# Mutations in a minibinder against a Bacillota sulfate transporter

The target is a sulfate transporter from Bacillota, possibly a single domain of it.

Target sequence: MHDVISLKNVTKTFGGHAVLNNFSAEIPLCGVTVFRGASGAGKTTLFRLLMGLEKPDSGEICGLEDKKPAVVFQEDRLLPWSTALENAATGSDESRAREALVRLGLGDNLCQLPRELSGGMNRRVAIARALAYGGDVLFLDEPFTGLDEENKKIAADAMREANIPILVITHDDAEADLFGAFCEIRID

Starting minibinder: DEFEEEDEEEIEEIRRRMERIKIIMEIIMKIMKALNKKIKRADKEKDEEGKKIKAILSLILIILLEKLGDLMDEFEELEEELEEIQQ

All structures and binding outcomes here are computational predictions, and none was measured.

## Round 1: I39Y

I39Y, in the binder's first helix, left predicted affinity about unchanged. Tyrosine kept isoleucine's contact with target K68 and added a hydrogen bond to target D136. Elsewhere, binder K54 lost its salt bridge to D136, while binder E66 gained one to target R77. These exchanges may have cancelled out, and the starting design remained the parent.

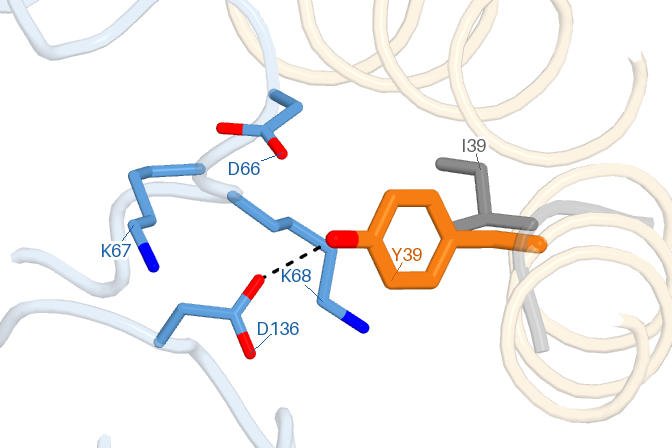
I39Y beside target D66, K67, K68 and D136, with the old side chain in gray, the new one in orange and target residues in blue. Each close-up shows one of several predicted models, with close polar atoms joined by dashes; a bond that most other predictions lack is treated as absent in the text.

## Round 2: S58L

With S58L, in the second helix, the modelled interaction got weaker. Serine had rested against target K68, and leucine reached target Y133 as well. However, binder N36 lost its hydrogen bonds to K68 and the Y133 backbone, suggesting that the larger side chain crowded this polar site. The mutation was dropped.

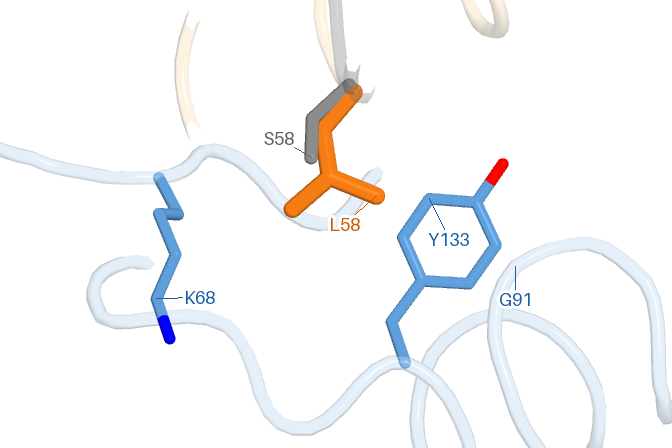
S58L with target K68, G91 and Y133, the old binder superimposed on the new pose.

## Round 3: K40E

The predicted effect of K40E was positive. The first-helix lysine had placed a positive charge near target R96, and glutamate formed a salt bridge with that arginine. Turning repulsion into attraction was the likely source of the gain. This design became the parent.

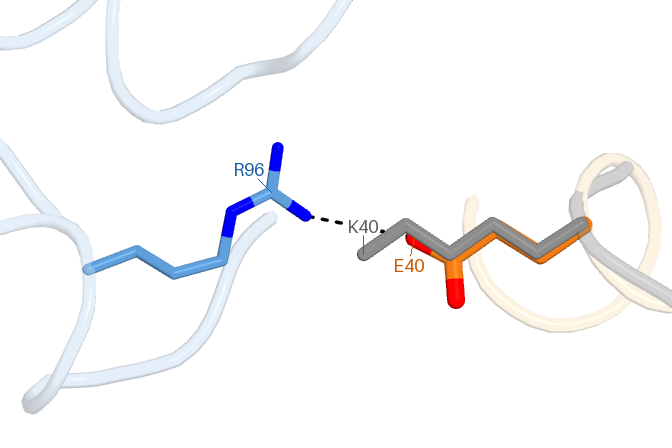
K40E and target R96.

## Round 4: K54S + I62T + F75Q

Predicted affinity fell sharply with K54S + I62T + F75Q, all in the second helix. In the parent, K54 had bonded to the target's D66 backbone and D136 side chain, I62 had lain against target M51 and L53, and F75 against target P80 and W81. The mutant could not be placed reliably, so its contacts were unknown. Giving up a charge and hydrophobic surface together was plausibly too costly, though no single mutation could be blamed. None was kept.

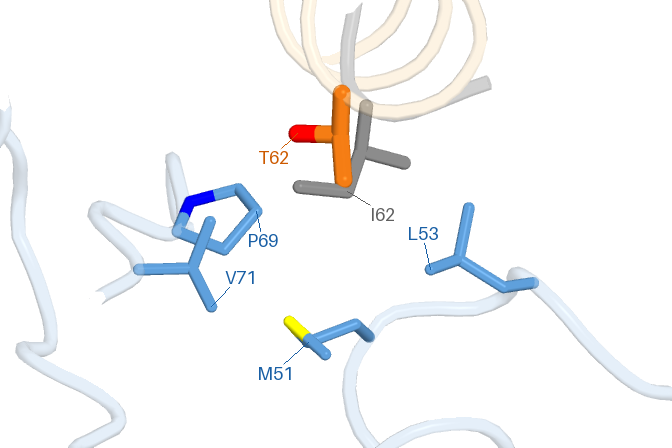
I62T with target M51, L53, P69 and V71.

## Round 5: L65F

L65F strengthened the modelled interaction. Leucine, midway along the second helix, had touched target F73, whereas phenylalanine also reached target V71 and R129. The larger ring probably filled this part of the surface more fully. F65 joined E40 in the parent.

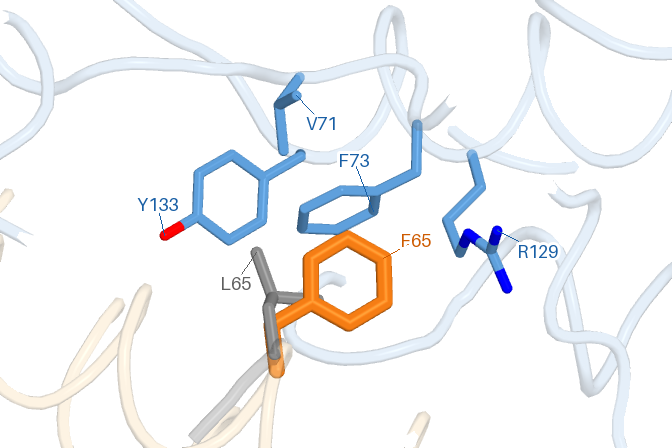
L65F among target V71, F73, R129 and Y133.

## Round 6: F65Q

F65Q had an essentially neutral predicted effect. Glutamine gave up target V71 and R129 but stayed against F73, and it both touched and hydrogen-bonded to target Y133. A polar bond apparently could make up for the lost ring, so the site did not seem to require an aromatic residue. The parent retained F65.

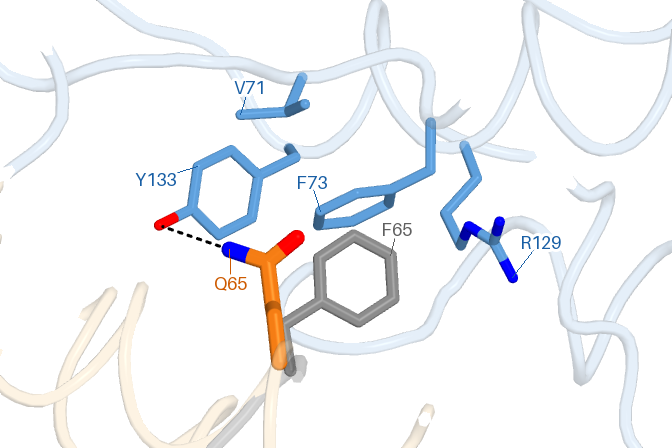
F65Q with target V71, F73, R129 and Y133.

## Round 7: K22D

Predicted affinity fell with K22D. Both lysine and aspartate at this first-helix position contacted target W81, so the contacts alone did not explain the drop. A long, positively charged side chain may suit an electron-rich tryptophan ring better than a short acidic one. K22 stayed.

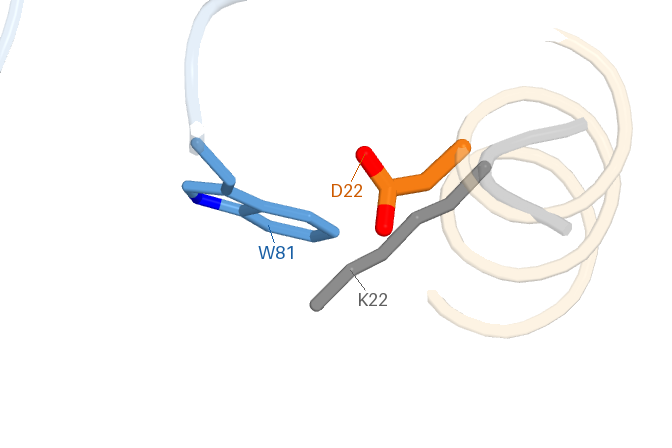
K22D next to target W81.

## Round 8: I63L

The modelled interaction was about as strong with I63L as without it. Isoleucine in the second helix had only grazed target L53, and leucine settled more closely against it. This extra hydrophobic contact evidently added little, and it was not carried forward.

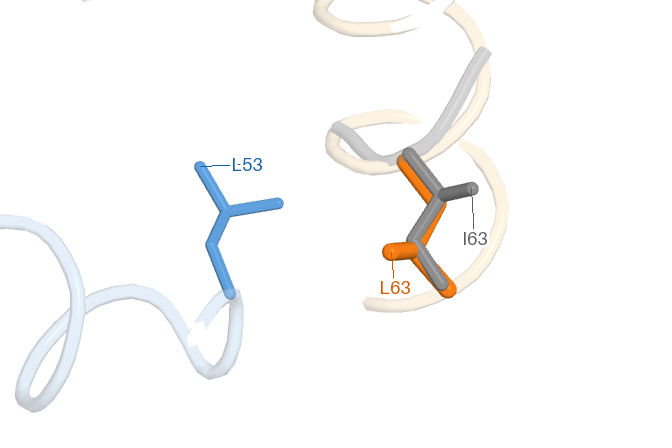
I63L and target L53.

## Round 9: E26D + L68E + G69P

The combination E26D + L68E + G69P had a strongly negative predicted effect. In the first helix, D26 hydrogen-bonded to target W81, which E26 had only brushed in the parent. In the second, L68 had skimmed target T90, while E68 made only marginal contact with target R77, L79 and R129. P69 sat closer against R77 than glycine had, and binder I62 lost target V71.

The contacts explained little of so large a loss. Proline may have distorted the helix, or glutamate may have been partly buried without a good partner, but the round could not separate these causes. The parent was unchanged.

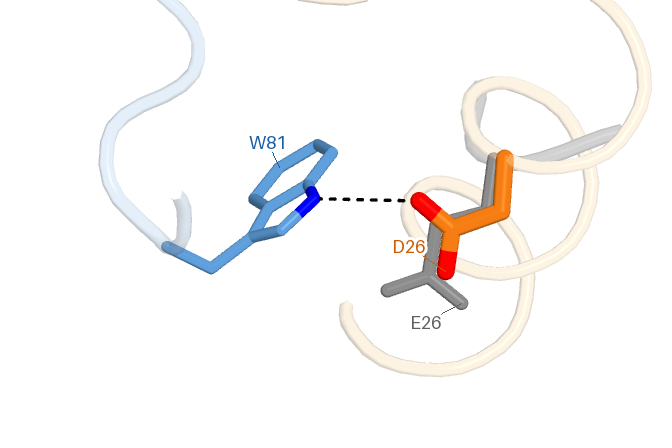
E26D beside target W81.

## Round 10: K22N + M25I + K51R

K22N + M25I + K51R lowered predicted affinity. N22 still touched target W81, I25 kept methionine's contacts with target L79 and W81, and binder position 51 remained at the fringe of target D66. Binder M32 lost contact with target T90. The result was consistent with a preference for a long basic residue at position 22, although the other mutations could have contributed. The set was discarded.

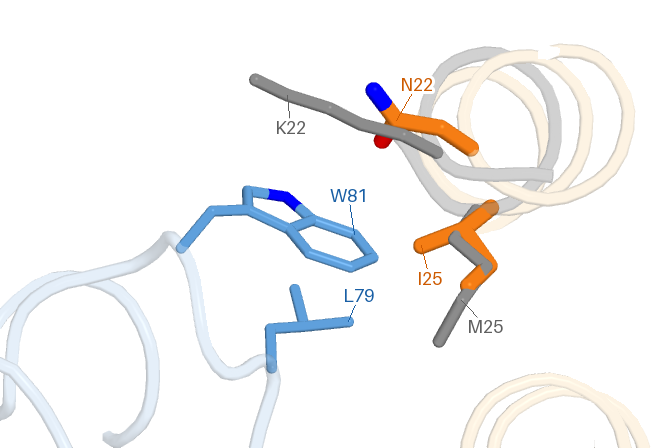
M25I and K22N with target L79 and W81.

## Round 11: N36Q + L59K + I62E

The modelled interaction got much weaker with N36Q + L59K + I62E. Q36 kept the hydrogen bond to target K68 but lost those asparagine had made to the target's G91 and Y133 backbone. K59 largely gave up leucine's contact with target G52. E62 still touched target M51 and reached P69, but left L53 and V71. Both the lost backbone bonds and the new charges at a nonpolar patch were plausible causes. The parent stood.

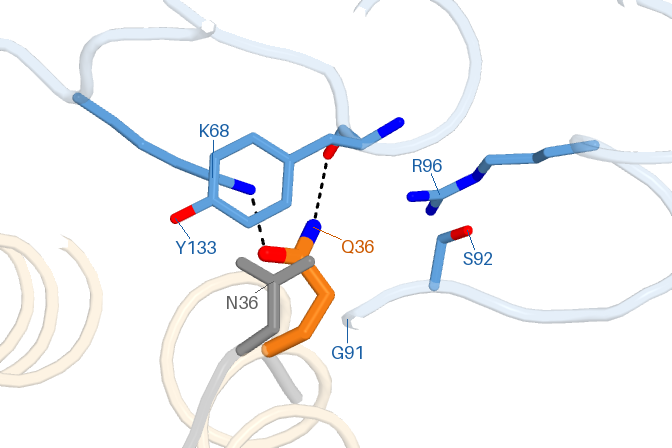
N36Q with target K68, G91, S92, R96 and Y133.

## Round 12: I62R

On its own, I62R caused a large fall in predicted affinity. Isoleucine had nestled against target M51, L53 and V71. Arginine touched M51 and P69 and hydrogen-bonded to the target's M51 and K67 backbone, but lost L53 and V71. The new bonds probably could not repay the cost of putting a charge in a hydrophobic site. The threonine and glutamate results, though confounded by other mutations, fitted the same preference for a nonpolar residue. I62 was retained.

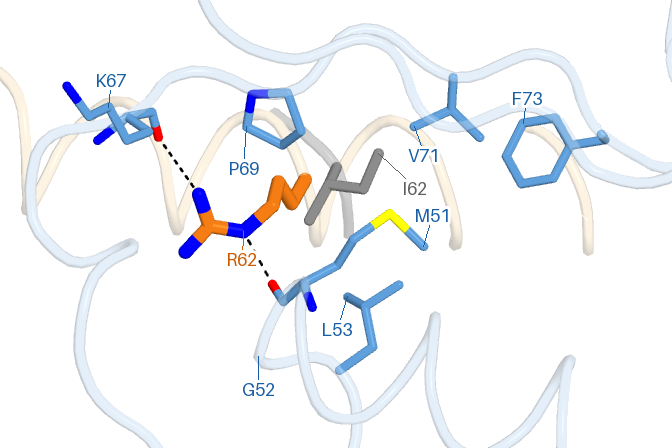
I62R among target M51, G52, L53, K67, P69, V71 and F73.

## Round 13: L61I

Predicted affinity rose with L61I. Both side chains lay against target Y133 from the second helix. Around them, binder N36 gained contact with Y133 and the backbone of binder F65 hydrogen-bonded to target R77, while binder I62 lost M51 and V71, and F65 also lost V71. The branched isoleucine may have helped the helices seat differently, but the contacts gave no clear reason. The mutation entered the parent.

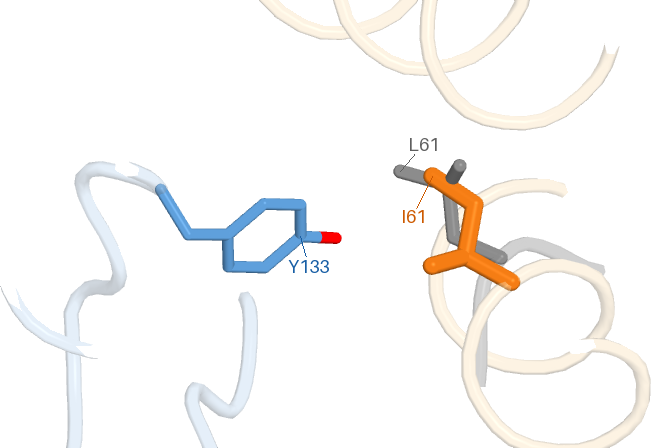
L61I against target Y133.

## Round 14: K22R + M25A + M29I

For K22R + M25A + M29I, all in the first helix, the predicted effect was positive. R22 kept the contact with target W81, A25 kept W81 but lost target L79, and I29 touched target L79 and T90 as methionine had. Binder M72 moved from target P80 to W81, and F65 regained V71 while losing its bond to R77. Arginine may have suited the tryptophan, and smaller neighbours may have allowed a closer fit, but no mutation was tested alone. All were carried forward.

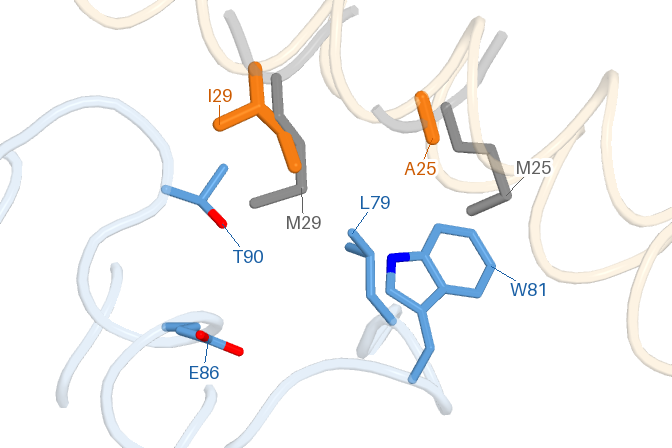
M29I and M25A with target L79, W81, E86 and T90.

## Round 15: N36L

N36L weakened the modelled interaction. Asparagine had hydrogen-bonded to target K68 and the backbone of G91 and Y133. Leucine lay against G91 and Y133 but could make none of those bonds, which probably outweighed a new bond from binder K33 to the target's A89 backbone. N36 was kept.

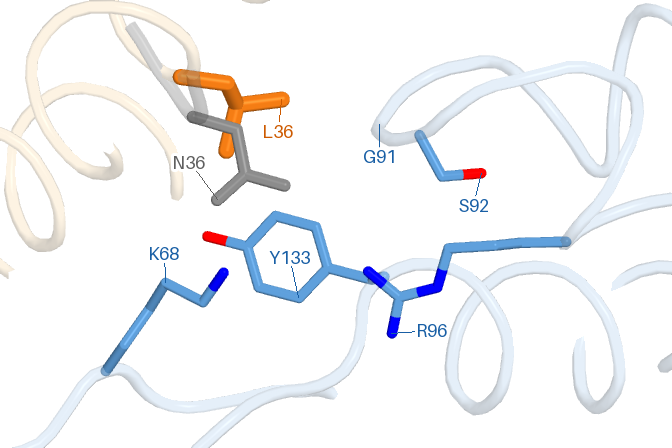
N36L with target K68, G91, S92, R96 and Y133.

## The resulting design

The best design came from round 14 and carried K22R + M25A + M29I + K40E + L61I + L65F. Its predicted affinity was far higher than that of the starting design, and its interface was modelled with confidence.

Final sequence: DEFEEEDEEEIEEIRRRMERIRIIAEIIIKIMKALNKKIERADKEKDEEGKKIKAILSLIIIILFEKLGDLMDEFEELEEELEEIQQ

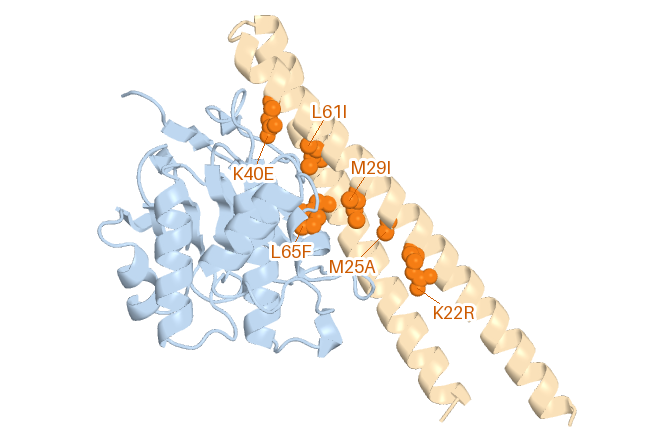
The final complex, with the target in pale blue, the binder in pale orange and side chains that differ from the start as orange spheres.

## What the target wants from a binder

The predictions favored hydrophobic side chains along the second helix: isoleucine at binder position 62 against target L53, and isoleucine at 61 against Y133. At 65, beside target F73, phenylalanine outperformed leucine, and a hydrogen-bonding glutamine did about as well. The target's L79–W81 loop was covered by binder R22, A25, I29, M72 and F75, with a long basic residue apparently preferred at 22.

Among polar positions, the predictions favored asparagine at 36 for its bonds to target K68 and the G91 and Y133 backbone, a small serine nearby at 58, and glutamate at 40 opposite target R96. Binder K54 and E66 formed salt bridges with target D136 and R48, though neither was mutated alone.

They disfavored charge at 62, leucine at 36 or 58, and aspartate at 22. Proline at 69 warrants caution, although it was only tried in combination. Added contacts at 39 and 63 brought no predicted gain, and new contacts elsewhere did not make up for losing N36's hydrogen bonds or the nonpolar side chain at 62.